Substitutions in a minibinder against a TetR C-terminal domain-containing protein

Acidic and basic side chains lie among hydrophobic ones at this site, so a binder has to cover nonpolar surface while giving nearby charges either a partner or access to water. The target is a tetracycline repressor TetR C-terminal domain-containing protein from Actinomycetes, possibly just one domain of it, and the binder has 68 residues. All structures here are computed, so every effect on binding is a prediction and not a measurement.

Target sequence: MSITISTYRTGRSLVSADLFHRLTSRIVTTERFERDLAERILDQALAFLAACGSNAGAPLAPSELVDIGWHTFILATHEYAAFCDRVAGRFLHHVPTDGKNDGESPAAVFARTTTAMRRLGFCLDEALWPRTALGGCTGCHNGCHEDPPPVAA

Starting binder: GAEEDARIRAEWRRERAKIYPRGARYVDAVLSGALSDEERDREAEAIHEAFRELREKFRPFLDRTGLN

This is the structural model for those sequences.
């Protein structure tokens, strides 16, 4: 009998702790972010890439800050290709945020993206996505499965 | 060639890194509740525009290398 407790997946759990640490350290040293922010960026990039791997429809796009994690991961080409094979069975090519789907608004692309990530059980990091892409759901537990009523303010 | 691409890549990384402190301050402001919805949207748009301008400046290189 399985336990049906709503638990969130984390993007960081999709790679080894060693790889996660090496990639976040690269963000810290190369891009000069504090470690907490680098870890949040990479976590969201990994969750985003997993959503891309499951996506059969229109393209998804990361926010500009999440895209930093994607760019960092791509530079570790062997590990990136192995990750892509695991989550998608194909290489996930980088697509710019302001990219090739010019007939669709950025807001629509981001909303589709965050919906795909939530469907896979990932929390969104509220500071790393456009406000309008979050809907009424912000972060883990408070916005993804047990929504309190929106607070006035 | 390879030497010119290495030079262009280094310049692109330097220019890209200039945007990151603004991004970090933005995240701190969002998490601390320091921005109204309008201020948050405006700053997010400015950061997006900075990255868009960077991509346009380096577009031939980014398209050639797949870093777009």
């Amino acid at each position: 009998m399985s336990i049906t407790i709503s638990t969130y997946r984390t993007g960081r759990s999709l790679v080894s702790a060693d790889l996660f640490h090496r990639l976040t350290s690269r963000i810290v040293t190369t891009e000069r972010f504090e470690r907490d922010l680098a870890e949040r960026i990479l976590d969201q990039a990994l969750a985003f890439l997993a959503a891309c791997g499951s996506n059969a429809g229109a393209p998804l796009a990361p926010s500009e800050l999440v895209d930093i994690g994607w760019h960092t991961f791509i530079l570790a080409t062997h590990e990136y290709a192995a990750f892509c094979d695991r989550v998608a069975g194909r290489f996930l090519h980088h697509v710019p945020t302001d990219g090739k789907n010019d007939g669709e608004s950025p807001a629509a692309v981001f909303a589709r993206t965050t919906t795909a990530m939530r469907r896979l059980g990932f929390c969104l990091d509220e500071a790393l996505w456009p406000r309008t892409a979050l809907g009424g759901c912000t972060g883990c537990h408070n916005g993804c499965h047990e929504d309190p009523p929106p607070v006035a303010a | 060639g390879a030497e010119e691409d290495a030079r262009i890549r280094a310049e692109w990384r330097r220019e890209r890194a200039k945007i990151y402190p603004r991004g970090a301050r933005y995240v701190d402001a969002v998490l601390s509740g320091a921005l109204s919805d309008e201020e948050r949207d405006r700053e997010a748009e400015a950061i997006h525009e900075a990255f868009r301008e960077l991509r346009e400046k380096f577009r031939p290189f980014l398209d050639r290398t797949g870093l777009n």

The binder's first helix meets target Glu31, Phe33, Leu37, Arg40, Ile68, His71 and Ala127. Its second helix runs past target Arg131, Glu64 and Asp98. Each variant is made from, and compared with, the parent sequence, meaning the best design up to that point.

Under the Arg13→Lys + Arg16→Lys variant, interaction with the target is predicted to be strongly disfavoured. Position 13 has no stable contact as either residue. Arg16 forms a salt bridge with target Glu31, whereas Lys16 pairs with target Glu64 in a shifted pose, and binder Leu31 leaves target Arg40. Arginine's reach may help hold the first helix in register, though the two substitutions cannot be separated.

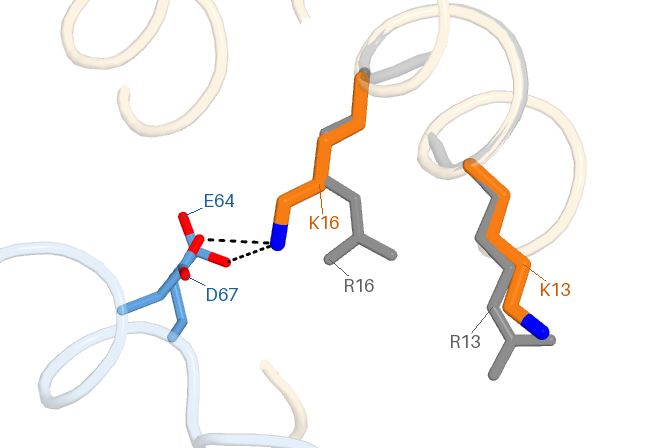
Arg13→Lys + Arg16→Lys near target Glu64 and Asp67, with the old binder laid onto the new pose, old side chains in gray, new ones in orange and target residues in blue. Only one of the repeated predictions is pictured each time, with dashes for its possible hydrogen bonds; the description keeps to bonds found in a majority of the models.

When Phe51→Trp + Arg55→Glu is modeled, the complex is greatly destabilized, and no reliable pose emerges. In the parent, Phe51 rests against target Glu64, while Arg55 forms salt bridges with both that residue and target Asp98. Glutamate would put a negative charge between two carboxylates, and the larger indole may also fit poorly.

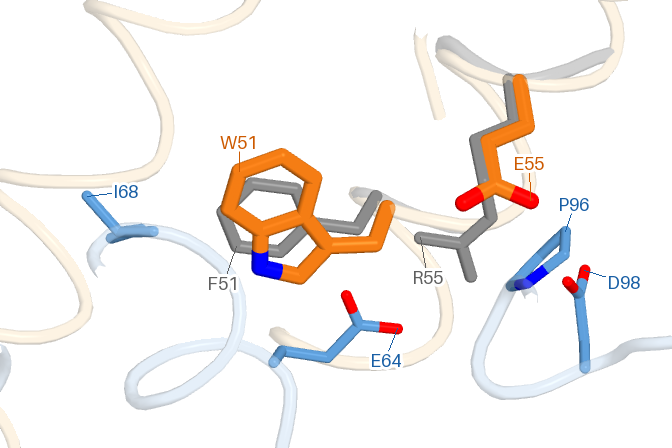
Phe51→Trp + Arg55→Glu laid onto the parent's pose, with target Glu64, Ile68, Pro96 and Asp98.

In the calculations, Tyr20→Glu + Asp37→Pro appears to compromise binding severely. Tyr20 normally hydrogen bonds to target Glu31 and lies against target Phe33 and Ile68, and Asp37 pairs with target Arg131. The variant cannot be placed with confidence. Plausibly Glu20 repels target Glu31, while proline gives up a salt bridge and constrains the backbone of the second helix.

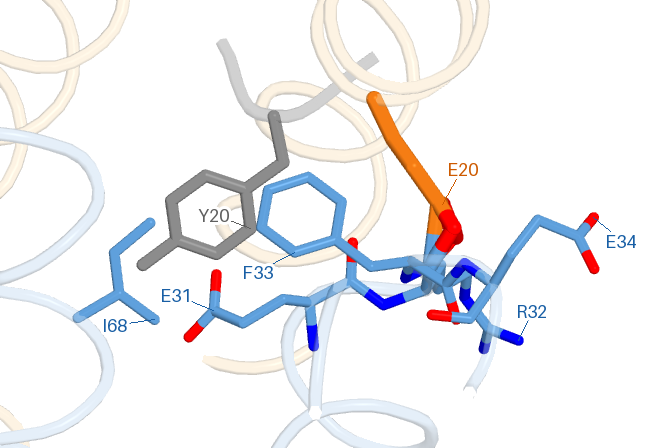
Tyr20→Glu with target Glu31, Phe33 and Ile68.

With Tyr26→Leu + Leu67→Glu introduced, predicted affinity falls sharply and the binder has no dependable placement. Tyr26 only grazes target Ala127, and Leu67 only brushes target His71 and His94. Such slight contacts do not explain the loss, although either residue might support the binder's own fold.

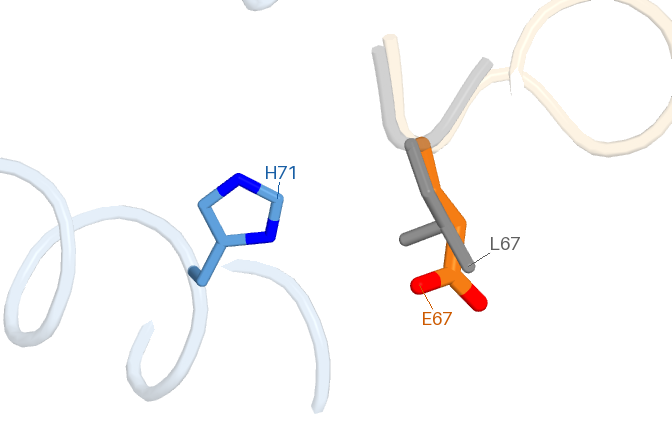
Leu67→Glu laid onto the parent's pose, with target His71.

The Ala17→Gln variant is predicted to be a worse binder than the parent sequence. Ala17 makes no lasting contact, whereas Gln17 hydrogen bonds to target Glu31 and the backbone of target Thr30. Meanwhile binder Tyr20 loses its own bond to Glu31. The new amide seems to compete with an existing donor, so added hydrogen bonds need not mean a net gain.

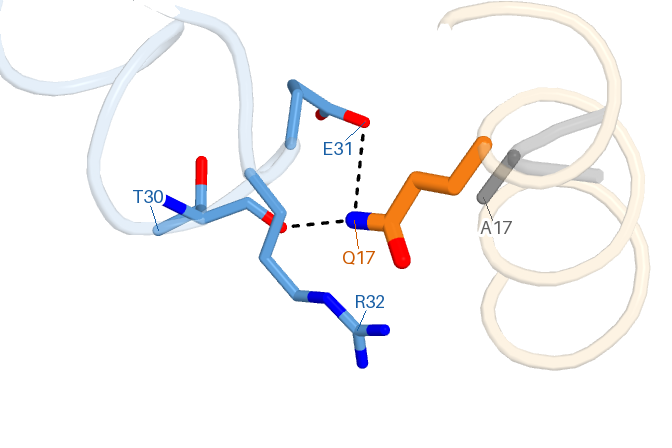
Ala17→Gln with target Thr30, Glu31 and Arg32.

The Tyr20→Phe + Asp41→Ala variant is dropped, as it is expected to bind far worse. Phenylalanine lacks the hydroxyl that bonds to target Glu31, and alanine lacks the carboxylate that pairs with target Arg131. The modeling settles on no convincing pose. Each helix loses a polar anchor, and either loss could be responsible.

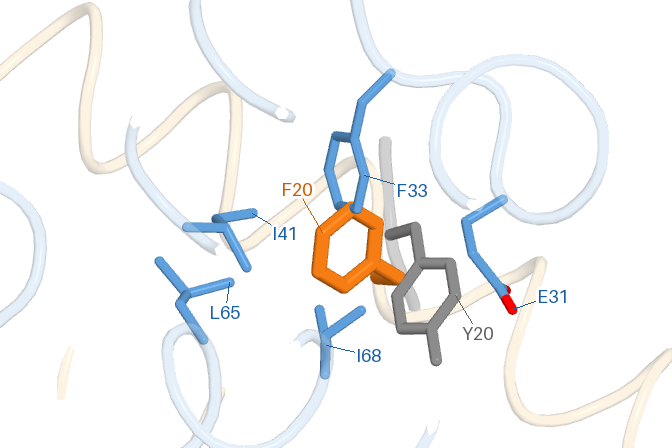
Tyr20→Phe laid onto the parent's pose, with target Glu31, Phe33, Leu65 and Ile68.

Under Leu31→Val, the modeled interaction is heavily disfavoured. Leu31 sits against target Arg40 and Ala127, which the shorter valine hardly reaches. Farther off, binder Arg55 loses its salt bridge to target Asp98. Valine probably gives up packing without offering the arginine anything in exchange, and its β-branching is less suited to a helix.

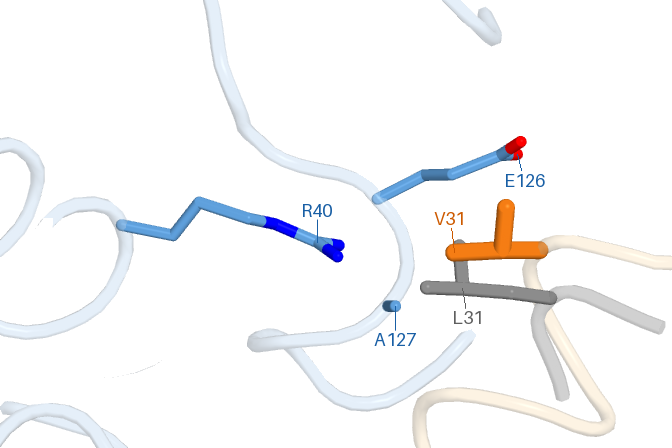
Leu31→Val with target Arg40, Glu126 and Ala127.

Modeling Val30→Ala yields a much less stable complex. Val30 presses against target Ala127, but the variant adopts a different pose, with Ala30 against target Thr77. Since the target's alanine offers only a methyl group, the binder likely has to supply the bulk that closes this contact.

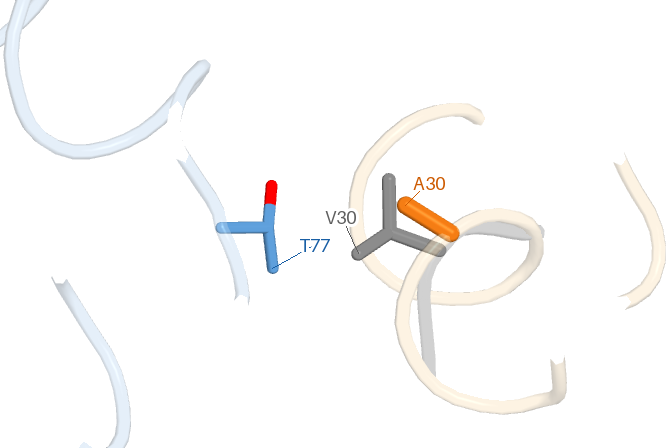
Val30→Ala with target Thr77, the old binder laid onto the new pose.

As computed, Asp37→Asn + Asp41→Ser appears to weaken binding drastically, leaving no trustworthy pose. In the parent, both aspartates form salt bridges with target Arg131 from successive turns of the second helix. Their replacements can still hydrogen bond but are neutral, which suggests that this arginine needs negative charge opposite it.

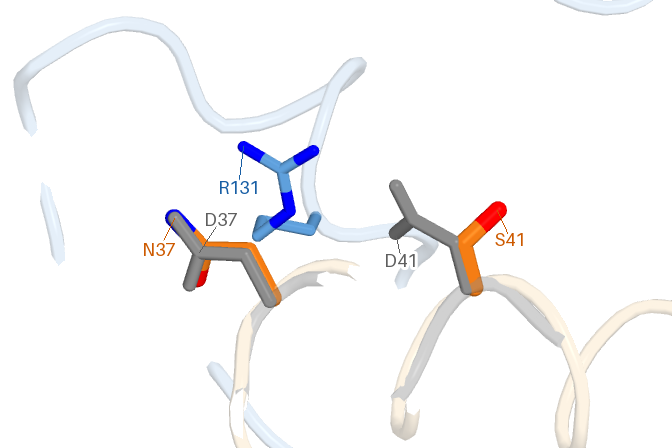
Asp37→Asn + Asp41→Ser laid onto the parent's pose, with target Arg131.

With Ala24→Ser in place, expected affinity drops steeply, and the binder's position becomes uncertain. The methyl group of Ala24 lies against target Phe33. A hydroxyl there may be costly to shield from water beside an aromatic ring, and serine also favors helices less than alanine does.

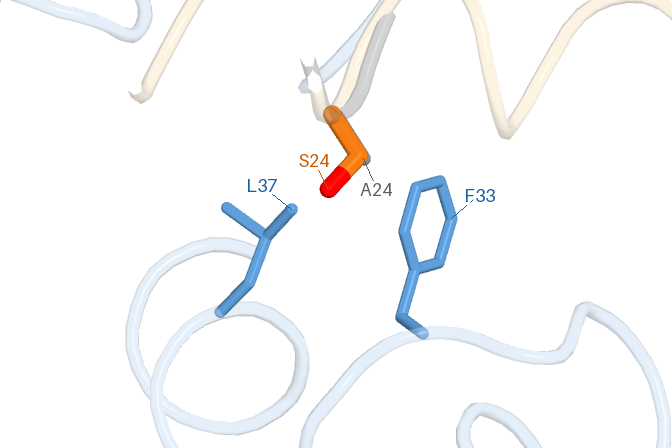
Ala24→Ser laid onto the parent's pose, with target Phe33 and Leu37.

Against this target, the Arg9→Glu variant is modeled as a far poorer binder than the parent sequence. Neither residue holds a consistent contact with the target, yet the pose changes. Direct contacts do not account for this, and an effect of the charge reversal on the helix or on long-range electrostatics is only a guess.

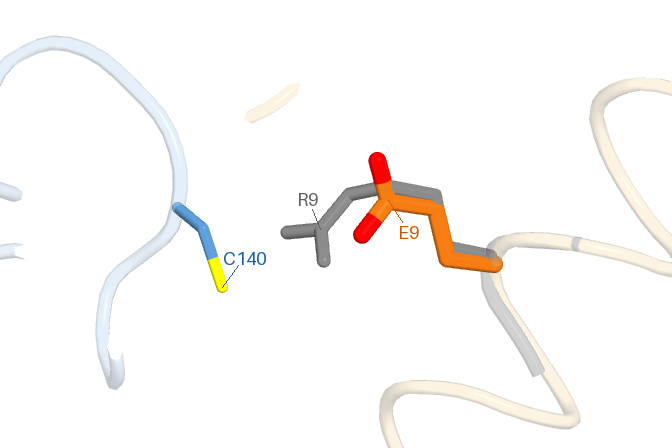
Arg9→Glu with target Cys140, the old binder laid onto the new pose.

The Leu31→Asp + Ala44→Phe variant is kept, as it is predicted to bind better, and becomes the parent sequence. Asp31 trades leucine's packing for a salt bridge with target Arg40. Ala44 has no regular contact, but Phe44 reaches target Ser63, Phe110, Trp129 and Pro130, covering a largely nonpolar patch. Binder Asn68 also gains a backbone hydrogen bond to target His71, while binder His48 loses its bond to target Glu64. Both substitutions make chemical sense, and neither can take the credit alone.

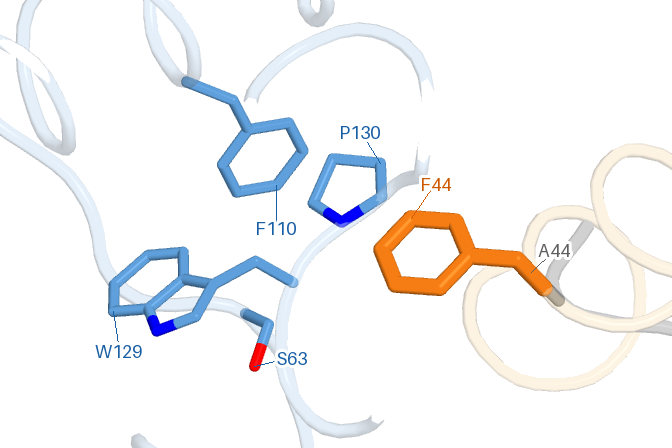
Ala44→Phe with target Ser63, Phe110, Trp129 and Pro130.

Under Phe44→Ala + Arg55→Lys, interaction with the target is predicted to be disfavoured. Returning to alanine uncovers the patch around target Phe110 and Trp129. Lys55 keeps the salt bridge to target Glu64 but, unlike arginine, does not engage target Asp98. Binder His48 recovers its hydrogen bond to Glu64, evidently without compensating. The result fits a useful role for Phe44, but the accompanying lysine prevents a clean test.

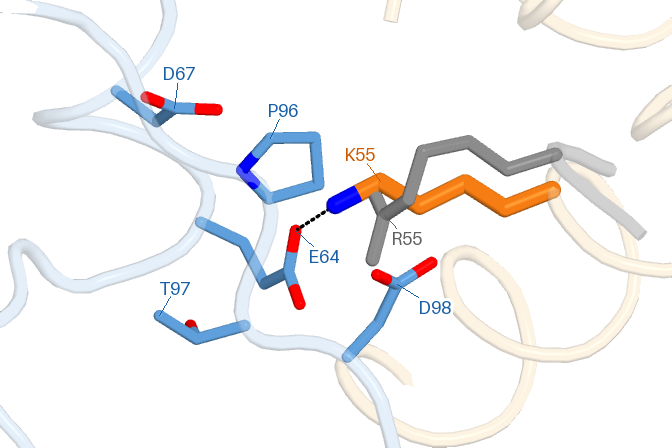
Arg55→Lys with target Glu64, Asp67, Pro96, Thr97 and Asp98.

When Tyr20→Lys is modeled, the complex is stabilized, and this variant becomes the parent sequence. Like tyrosine, lysine lies along target Glu31, Phe33 and Ile68, but it replaces the hydrogen bond to Glu31 with a salt bridge. The position therefore seems to want a nonpolar stem ending in a partner for that carboxylate, which neither glutamate nor phenylalanine provides. Binder Arg55 loses its bridge to target Asp98, so that pairing appears dispensable here.

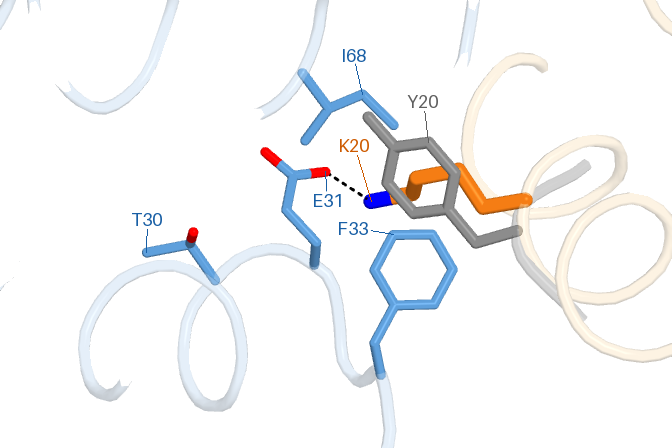
Tyr20→Lys with target Thr30, Glu31, Phe33 and Ile68.

According to the modeling, Ala24→Lys + Leu67→Phe appears to impair binding badly. Lys24 gives up alanine's contact with target Phe33, instead lying against target Leu37 and forming a salt bridge with target Glu34. Phe67 loses leucine's faint touch on target His71, and binder Lys20 comes away from target Ile68. Taken with the serine result, this suggests that position 24 suits a small nonpolar residue, though Phe67 may share the blame.

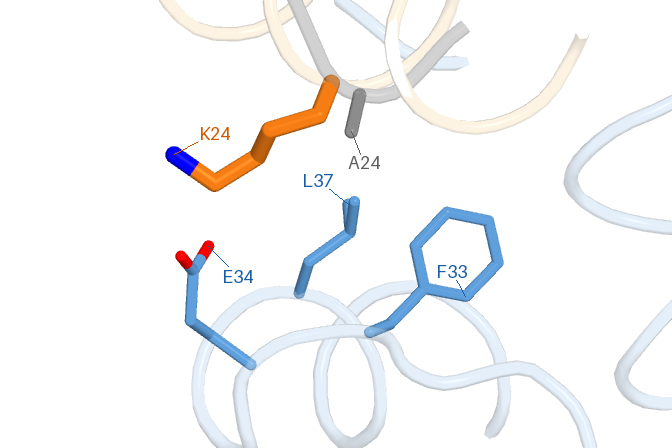
Ala24→Lys with target Phe33, Glu34 and Leu37.

With Asp41→Trp introduced, computed affinity falls a long way. The indole spreads over target Pro130, Arg131 and Leu134, but the salt bridge to Arg131 is gone. Binder Asp37 and Arg40 both stop packing against that arginine, with binder Arg40 now pairing with target Glu126. Elsewhere, binder Lys20 leaves target Ile68, and binder Asp31 comes close to the like-charged target Asp36. Extra nonpolar contact seems a poor trade for the charge, in keeping with the other variants that remove Asp41.

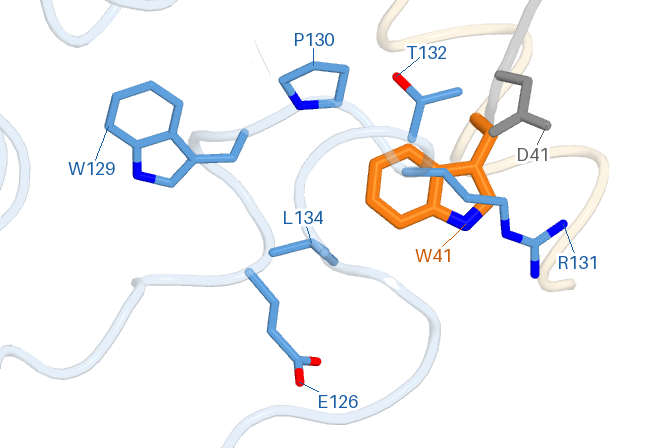
Asp41→Trp with target Glu126, Pro130, Arg131 and Leu134.

The best design overall carries Tyr20→Lys + Leu31→Asp + Ala44→Phe. It is predicted to bind far better than the starting binder, and its interface is modeled with confidence.

Final binder: GAEEDARIRAEWRRERAKIKPRGARYVDAVDSGALSDEERDREFEAIHEAFRELREKFRPFLDRTGLN

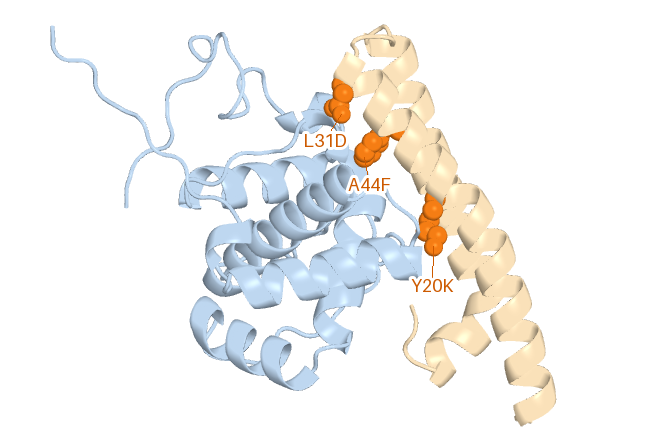
The whole final complex, with the target in pale blue, the binder in pale orange and the side chains that differ from the start as orange spheres.

The predictions favor a binder that answers this target's charges at well-defined positions. Binder Arg16 and Lys20 face target Glu31, with the lysine's stem also covering target Phe33 and Ile68. Binder Asp37 and Asp41 hold target Arg131, helped by binder Arg40, which lies against it and bonds to the backbone of target Glu126. Binder Arg55 pairs with target Glu64, with binder His48 and Phe51 packed alongside, and binder Asp31 pairs with target Arg40.

Between these charges, the models favor nonpolar side chains sized to the space: binder Ala24 against target Phe33, binder Val27 and Val30 against target Ala127, and binder Phe44 on the patch formed by target Phe110, Trp129 and Pro130. The evidence for Phe44 and Asp31 comes only from paired substitutions.

The predictions argue against acidic residues at binder positions 20 and 55, removing the negative charge opposite target Arg131, placing polar groups at binder position 24, shrinking binder Val30, and adding a donor that displaces an existing partner of target Glu31. Residues with little direct contact, such as binder Arg9, also cannot be assumed free to change.